A phenylalanine set in a loop between two aspartates is the most distinctive residue of the site considered here, on a DUF4340 domain-containing protein from Lachnospiraceae. The binder was a 90-residue minibinder with two helices joined by a loop. All structures and binding effects, however plausible, were computed rather than measured.

Target sequence: MKNKIKKILLLGMTAMFTAGAAGTAVISCPVWADEAEQNSETAEEPKAEDVAVEEEIADQTDDKTENTDLKTVEHPRMSVYSIRRFSIVKDGEEVFQIKQEPADYKMDFDYWEITNPYDEIATVNTENMYEMFGVLAAFDLSNGVDAANTDTGLDNTKTYFTVDFVNTVNDDTAKETQDADATATILIGNTDENGDYYACVKGYEEAVYLLSKESVNSLLELKPFNLILKIPALVNIDTLDSVDISIGKKTYTMKLDGSDYKFGKKTVKKEKFTELYQALQSIMLDSEVEETKDAADKEEVLTVTFHRNTEEAPEVTLKYFAYDDTYDSLEINGTERFLVKAEDVDALVKQIKKAF

Starting binder sequence: MKEIIEEFIKDMKEVIEEFFENLRKVFKHFLDELKDTFETSSGKLLKKKIKRTVKRFAKRIKERFQAFEIKNVSVTMKFKRNVKKYLKKQ

Co-folded model of the target and the binder:
């Protein structure tokens, strides 16, 4: 399996070899590095990149060749991979925001954070996020509809999507492409007789579009819980200095001391340390908390603090509180958003006590 | 006991199937992002974006293996609990 994945990565990298940038990308891939360095200057030729850019321009040109009496207005275009931030305002209230450029503490891999409703504590499922962005990018904003005598509700709507993204444009003077920051706000109005939505782009309101109810409702009815990895934390052991565990008045410490793995002051085998370390992250998120208990009513069951040797997010703290007969609530770095099975927490508590 | 073993096999099958589906999606999105990058960018910007995309892909693969290991532990711990509970009733 590991070898099959490496083959797939190598084939993908080889296919991009003519771009020359493969040389810099292969710094993290030894097999690819030598070929990429040899091809770097060849792949920088503008003709190859110009062909790719011209194909994108041709697609936009095809959109403009439809000559109708319906309004068609130039506006910023976005693709799934150019999106940097997305937010949903529903009836005047922001109900969701996700952004790139998060703290690195969760995923040293993806730079996405759900700031609303999760206050950046959740680990984003990037694949599910891209599916959501696919809905957004697939909105048909190319052909307007005749709305002159229609109550579209767009003038004063309090429901809209805001997207920050990067436009990649040609710089004719420098004969290369450059990135430019852009924002699009998609206003959502009334529905037609089929339930489809009138919409327009802020700043380009002359064109009114009709967007499918399925696409718009998938965003308006978005469940942020479906956009996350349903684990309490994903802490890479390579970044770990220690773990502090609190159960009642007792504390337990796991520590990496050079090459040694320790439970308290006792050195243990790597396999025993790794087993408990993985178990501390193995309690699956069941659902979201709907009613938060008052601080006076919260009974702490377990606290786990991962101490990391990282500049950002040097601590990840998981606190489990009794909630009801079936569930405990989980607080991550001070934000209480999730329920977990109480029996899973109880089993972990027993495992911790046995390990020490 | 038969029922406990059947539940474990079912749970582990689901974890394995989810893992392979997630890997397929990671690979698909990697290739799609590279295609988009080649179609939209040129020169120094193209090199920068390809390097970033490859780095992110490697990190996503590592992430999916770590999540898979954690989910395996979750299923295995549940199985051990159920076996222990069954043996106490015997």
């Amino acid at each position: 399996m590991k070898n099959k994945i490496k083959k797939i990565l190598l084939l993908g990298m080889t296919a991009m070899f003519t771009a020359g940038a493969a040389g810099t990308a292969v710094i993290s891939c030894p097999v690819w590095a030598d070929e990429a360095e040899q091809n770097s200057e060849t792949a920088e030729e503008p003709k190859a990149e110009d062909v790719a850019v011209e194909e994108e321009i041709a697609d936009q040109t095809d959109d403009k060749t439809e000559n109708t009496d319906l309004k068609t207005v130039e506006h910023p275009r976005m693709s799934v991979y150019s999106i940097r931030r997305f937010s949903i305002v529903k009836d005047g209230e922001e109900v969701f925001q996700i952004k790139q450029e998060p703290a690195d503490y969760k995923m040293d891999f993806d730079y996405w954070e759900i700031t609303n409703p999760y206050d950046e504590i959740a680990t984003v499922n990037t694949e599910n996020m891209y599916e959501m962005f696919g809905v957004l990018a697939a909105f048909d904003l190319s052909n307007g509809v005749d709305a002159a005598n229609t109550d579209t509700g767009l003038d004063n709507t309090k429901t809209y999507f805001t997207v920050d993204f990067v436009n990649t444009v040609n710089d004719d003077t420098a004969k290369e492409t450059q990135d430019a920051d852009a924002t699009a706000t998609i206003l959502i109005g009334n529905t037609d007789e089929n339930g489809d939505y009138y919409a327009c782009v802020k700043g380009y309101e002359e064109a009114v579009y009709l967007l499918s109810k399925e696409s718009v409702n998938s965003l308006l009815e978005l469940k942020p819980f479906n956009l996350i990895l349903k684990i309490p934390a994903l802490v890479n052991i390579d970044t770990l200095d220690s773990v502090d565990i609190s159960i009642g008045k007792k504390t337990y410490t796991m520590k990496l001391d050079g090459s040694d793995y320790k439970f308290g002051k006792k050195t243990v085998k790597k396999e025993k340390f790794t087993e408990l370390y993985q178990a501390l992250q193995s309690i699956m998120l069941d659902s979201e908390v709907e009613e938060t208990k008052d601080a006076a009513d919260k009974e702490e069951v377990l606290t786990v603090t991962f101490h990391r040797n990282t500049e950002e997010a040097p601590e990840v703290t998981l606190k489990y509180f009794a909630y009801d007969d079936t569930y405990d609530s989980l607080e991550i770095n001070g934000t209480e958003r999730f329920l977990v099975k109480a029996e899973d927490v109880d089993a972990l508590v027993k495992q911790i006590k046995k390990a020490f | 006991m038969k029922e406990i073993i059947e539940e474990f096999i079912k749970d582990m099958k689901e974890v394995i199937e989810e893992f392979f589906e997630n890997l397929r999606k990671v690979f698909k999105h990697f290739l799609d992002e590279l295609k988009d990058t080649f179609e939209t960018s040129s020169g120094k910007l193209l090199k920068k974006k390809i390097k970033r995309t490859v780095k992110r892909f490697a990190k996503r693969i590592k992430e999916r293996f770590q999540a898979f290991e954690i989910k395996n532990v979750s299923v295995t711990m549940k199985f051990k609990r159920n076996v222990k509970k069954y043996l106490k009733k015997q």

The binder's first helix lay against the target's Tyr81 and Glu127, while its second ran past that phenylalanine, Phe109, towards Ser282. Below, mutated residues belong to the binder and their contact partners to the target. The starting design was the initial lead.

The first variant was Glu33Ile + Lys80Asp. Glu33 had rested against Tyr81, whereas Lys80 had no stable partner. The variant ranked far worse and could not be placed reliably on the target. A branched hydrophobe beside the tyrosine or the charge reversal on the second helix could have been responsible.

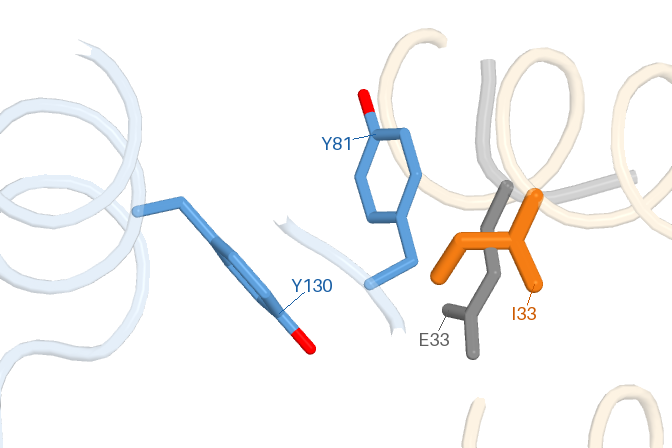
Glu33Ile near Tyr81 and Tyr130, with the old side chain in gray, the new one in orange and target residues in blue. These views use one predicted model apiece and draw its polar contacts as dashes; the text follows the consensus of the predictions, so the two can differ.

In Ser42Ala + Leu45Ala + Ile70Arg, the loop serine had hydrogen-bonded to Thr177, Leu45 had covered Thr177, Gln178 and Asp179, and Ile70 had nestled against Ile231, Gln281 and Ser282. Binding was predicted to be much weaker, with no dependable pose. Removing a hydroxyl, trimming a leucine and charging a hydrophobic contact may have loosened distant anchors at once.

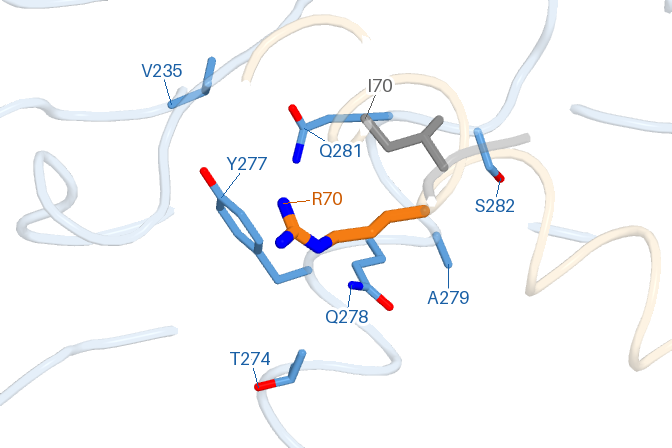
Ile70Arg laid onto the earlier pose, near target Gln278, Gln281 and Ser282.

Leu34Asn + Glu63Asp + Ser74Tyr followed. Leu34 had no lasting target contact, Glu63 lay against Phe109, Leu229 and Leu234, close to the like-charged Asp110, and Ser74 touched Met284 and hydrogen-bonded to the Ser282 backbone. The modelled interface deteriorated severely, leaving the pose uncertain. Aspartate would keep the repulsion while offering less packing, and tyrosine may have been too bulky.

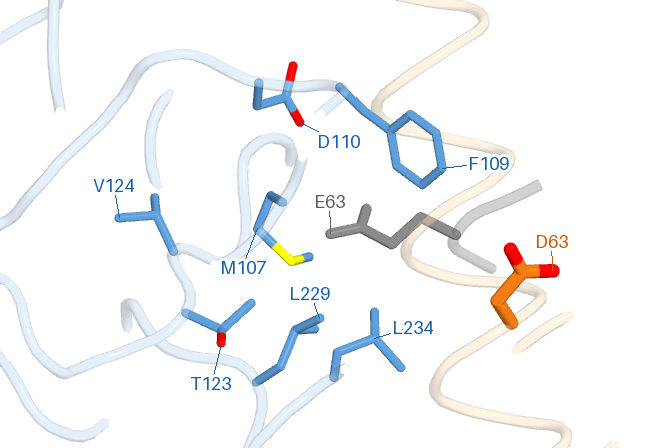
Glu63Asp laid onto the earlier pose, near target Phe109, Asp110 and Leu234.

Lys47Phe + Lys49Ser + Arg60Tyr replaced basic residues on the second helix. Lys47 had only grazed Ser40, but Lys49 had bonded to Thr168 and Asp179, and Arg60 had formed a salt bridge with Asp110. This variant ranked far worse and lacked a trustworthy pose, plausibly because neither aspartate kept its positive partner.

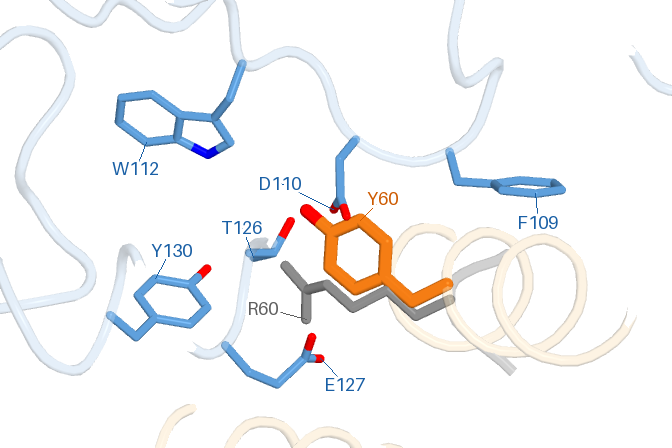
Arg60Tyr laid onto the earlier pose, near target Asp110, Thr126 and Tyr130.

Phe27Tyr + Leu34Ser altered residues that had no consistent contact with the target. Predicted binding was much weaker, and no convincing pose emerged. The contacts did not explain this, although polar groups on the helix's hydrophobic face may have disturbed the binder's own packing.

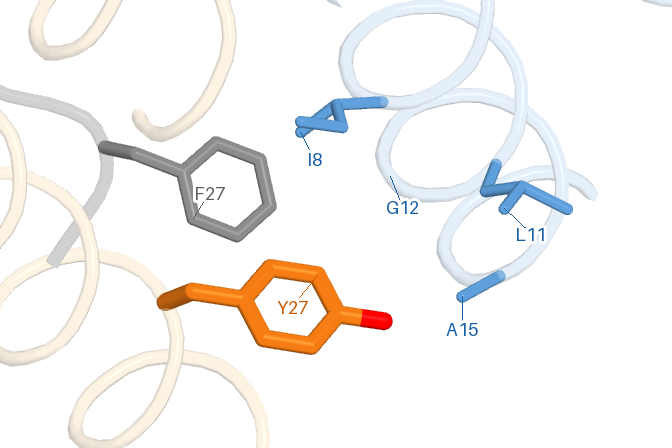
Phe27Tyr laid onto the earlier pose, near target Ile8, Leu11 and Gly12.

Ser42Pro + Glu69Arg changed the serine bonded to Thr177 and a glutamate that brushed Gln278. The variant ranked worse. In a shifted pose, Pro42 touched Thr177 without hydrogen bonds, binder Leu45 lost Asp179, and Arg69 remained peripheral. Proline has neither a hydroxyl nor a backbone NH, which probably weakened the loop's hold.

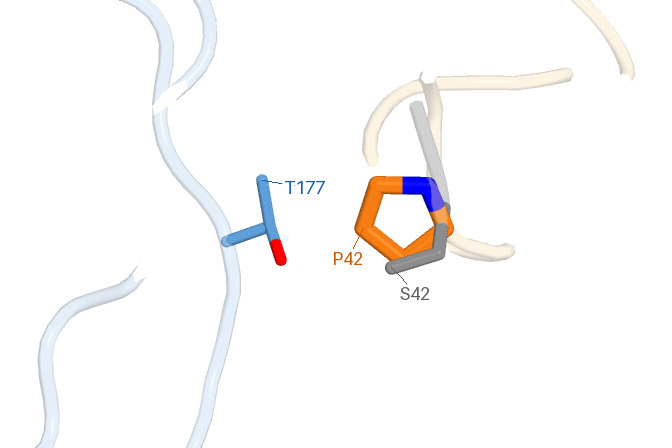
Ser42Pro beside target Thr177, with the old binder laid onto the new pose.

Of the residues changed in Asp32Lys + Leu34Glu + Glu39Lys, only Asp32 had a regular partner, Tyr81. The modelled interface deteriorated sharply. None of the new side chains engaged the target, and as the binder moved, its second helix lost contacts with Phe109, Leu229 and Ala279. Every polar replacement of Leu34 had now accompanied a large loss, suggesting a structural role, though none was tested alone.

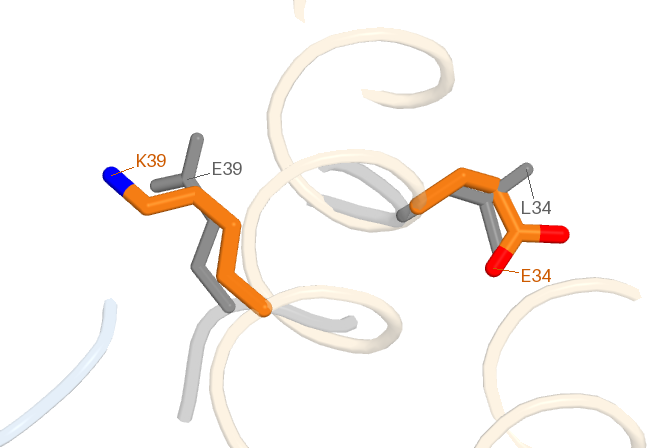
Glu39Lys and Leu34Glu, with the old binder laid onto the new pose and no target residue close enough to draw.

Ser74Thr + Met77Leu involved the serine bonded to Ser282 and a methionine just reaching Gln351. It was predicted to bind far more weakly. Thr74 kept the hydrogen bond and Leu77 made only glancing contacts, but the pose shifted: binder Glu63 lost Leu229 and Val73 lost Ala279, although Phe65 gained Gly20. Branched side chains may have fitted poorly where the helix approached the target closely.

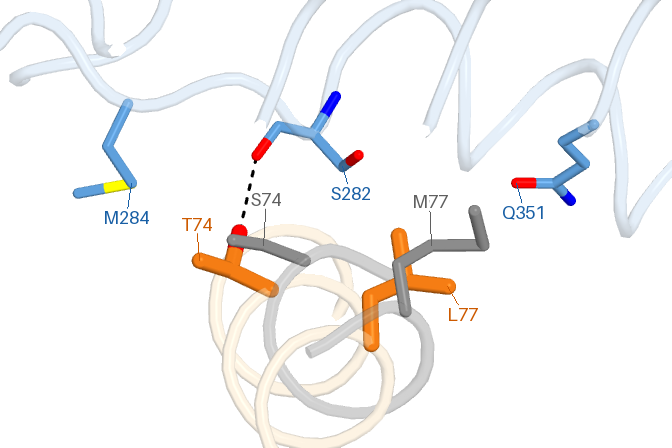
Ser74Thr and Met77Leu with target Ser282, Met284 and Gln351.

Asp32Glu + Asp36Glu lengthened an aspartate resting on Tyr81 and another that scarcely reached Ser79 and Tyr81. The variant was predicted to bind more tightly and became the current lead, carrying both mutations forward. Glu32 hydrogen-bonded to Tyr81 and Glu36 to Ser79, and in the adjusted pose both packed against the tyrosine, as did binder His29. The extra methylene groups apparently brought the carboxylates within reach of the target's hydroxyls.

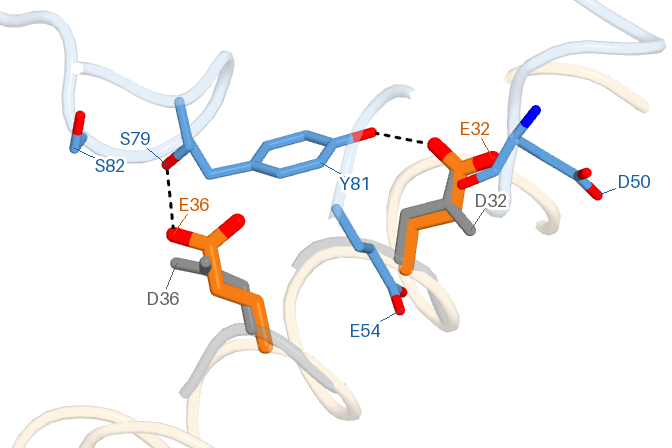
Asp36Glu and Asp32Glu near target Ser79 and Tyr81, with the old binder laid onto the new pose.

Ser42Tyr + Lys49Leu removed the side chains bonded to Thr177 and to Thr168 and Asp179, respectively. It ranked worse than the current lead. Tyr42 merely skimmed Asn170 and Leu49 skimmed Thr168, while the binder shifted and rearranged its contacts with Glu131. The larger or more hydrophobic residues seemed unable to replace the polar bonds to this strand region.

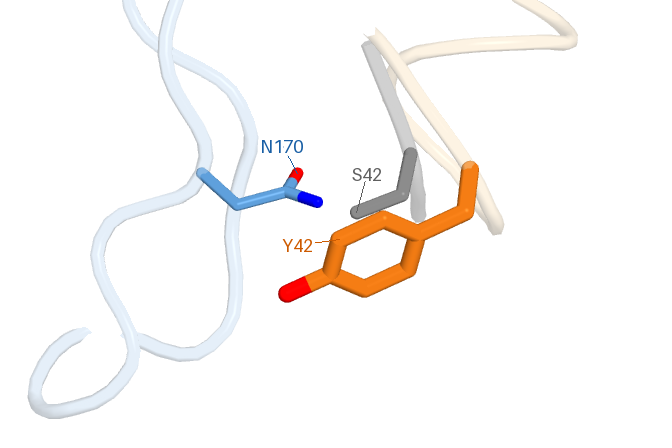
Ser42Tyr near target Asn170, with the old binder laid onto the new pose.

Phe20Ile + Glu32Asp changed a residue in faint contact with Met16 and shortened the glutamate bonded to Tyr81. The ranking was essentially unchanged, and the lead was kept. Ile20 had no steady partner, and Asp32 still touched Tyr81, whose hydrogen bond passed to binder His29. This hinted that Glu36 mattered more than Glu32, or that the histidine compensated.

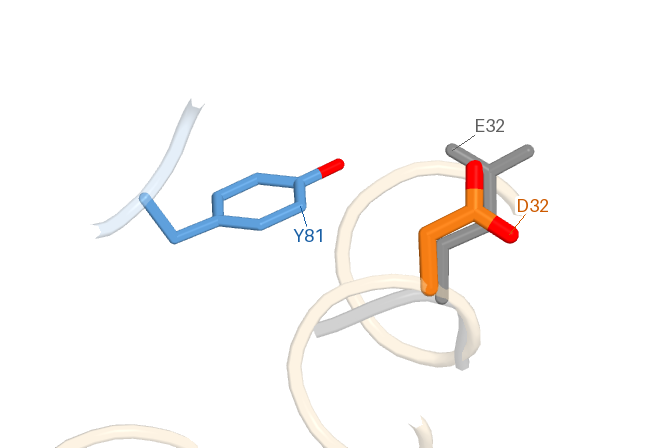
Glu32Asp beside target Tyr81, with the old binder laid onto the new pose.

In His29Met + Phe68Asn, the histidine had lain against Tyr81, Glu127 and Tyr130, while Phe68 had no persistent target contact. The modelled interface deteriorated greatly. Met29 lost Tyr81, and the displaced second helix gave up packing on Thr126, Leu234 and Met284, despite a new bond from its Arg60 to Tyr130. The loss of either ring could have been responsible, at the interface or within the binder.

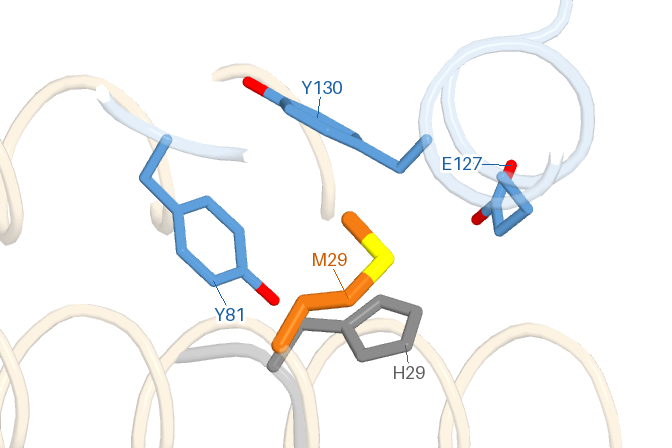
His29Met with target Tyr81, Glu127 and Tyr130, the old binder laid onto the new pose.

Lys44Arg + Gln66Met + Met77Arg replaced residues that had, respectively, grazed Glu176, touched Leu234 and rested on Ala279. Predicted binding stayed about the same, and the variant was not adopted. Arg44 made a backbone hydrogen bond to Glu176, Met66 added Phe109 and Val235, and Arg77 bonded to Ser282 and packed on Ala347. The pose shifted and binder Arg81 lost Ala347, so gains and losses may have cancelled.

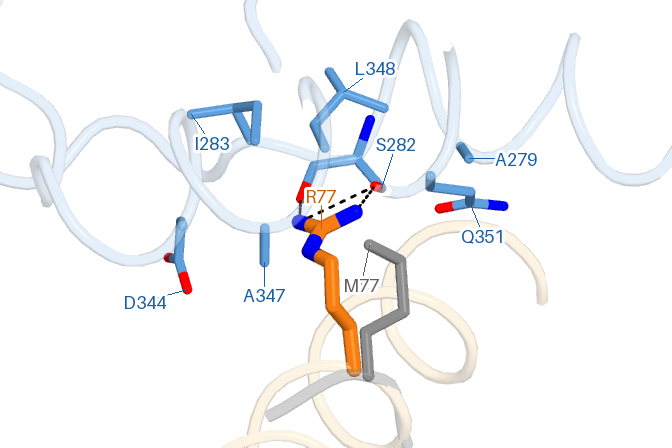
Met77Arg near target Ser282, Ala347 and Gln351, with the old binder laid onto the new pose.

Glu63Lys + Ser74Ala + Met77Arg acted on a lead in which Glu63 touched Leu234, Ser74 bonded to the Ser282 backbone and Met77 lay on Ala279. The modelled interface improved, and the variant became the current lead. In a shifted pose, Lys63 packed on Phe109, formed a salt bridge with Asp110 and hydrogen-bonded to Thr126 and the Val124 backbone. Ala74 kept its packing on Ser282 and Met284 without the hydrogen bond, while Arg77 bonded to Ser282 and Gln351. Since Met77Arg had also appeared in a neutral variant, the charge reversal beside Asp110 was an attractive explanation, but no mutation was isolated.

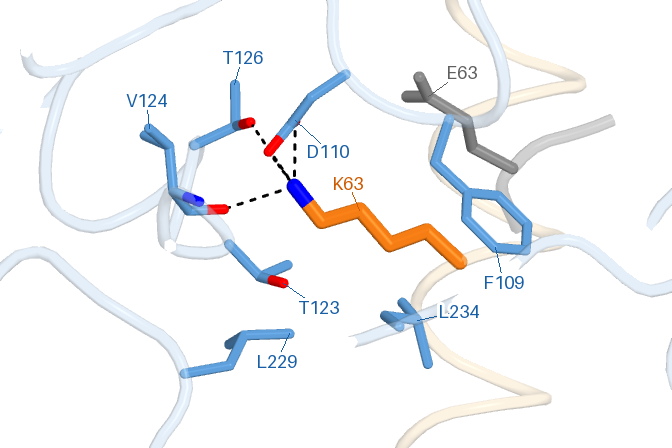
Glu63Lys with target Phe109, Asp110, Val124 and Thr126.

The best design overall was therefore Asp32Glu + Asp36Glu + Glu63Lys + Ser74Ala + Met77Arg, which ranked better than the start and had a confidently modelled interface.

Final binder sequence: MKEIIEEFIKDMKEVIEEFFENLRKVFKHFLEELKETFETSSGKLLKKKIKRTVKRFAKRIKKRFQAFEIKNVAVTRKFKRNVKKYLKKQ

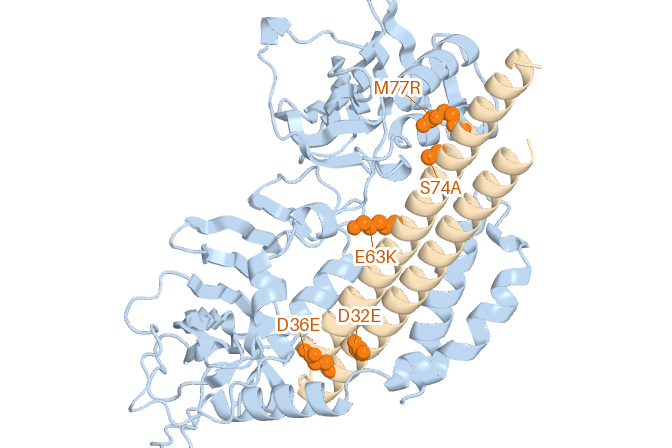
The final complex, with the target in pale blue, the binder in pale orange and side chains differing from the start as orange spheres.

For this target, the predictions favored positive side chains facing acidic residues: binder Lys63 at target Asp110, supported by Arg60 near Tyr130, and Lys49 at Asp179. Around target Tyr81 and Ser79, they favored His29 and glutamates at binder positions 33 and 36, with either acid tolerated at 32. Binder Ser42 and Leu45 held the Thr177 strand, while target Ser282 was best met by a hydrophobic Ile70 and a small residue at 74, with room for Arg77. With the caveat that mutations were always combined, the predictions argued against bulky or branched residues at 74, loss of the polar bonds at 42 and 49, and polar replacements of binder hydrophobes such as Leu34 and Phe68, even where these made no steady contact with the target.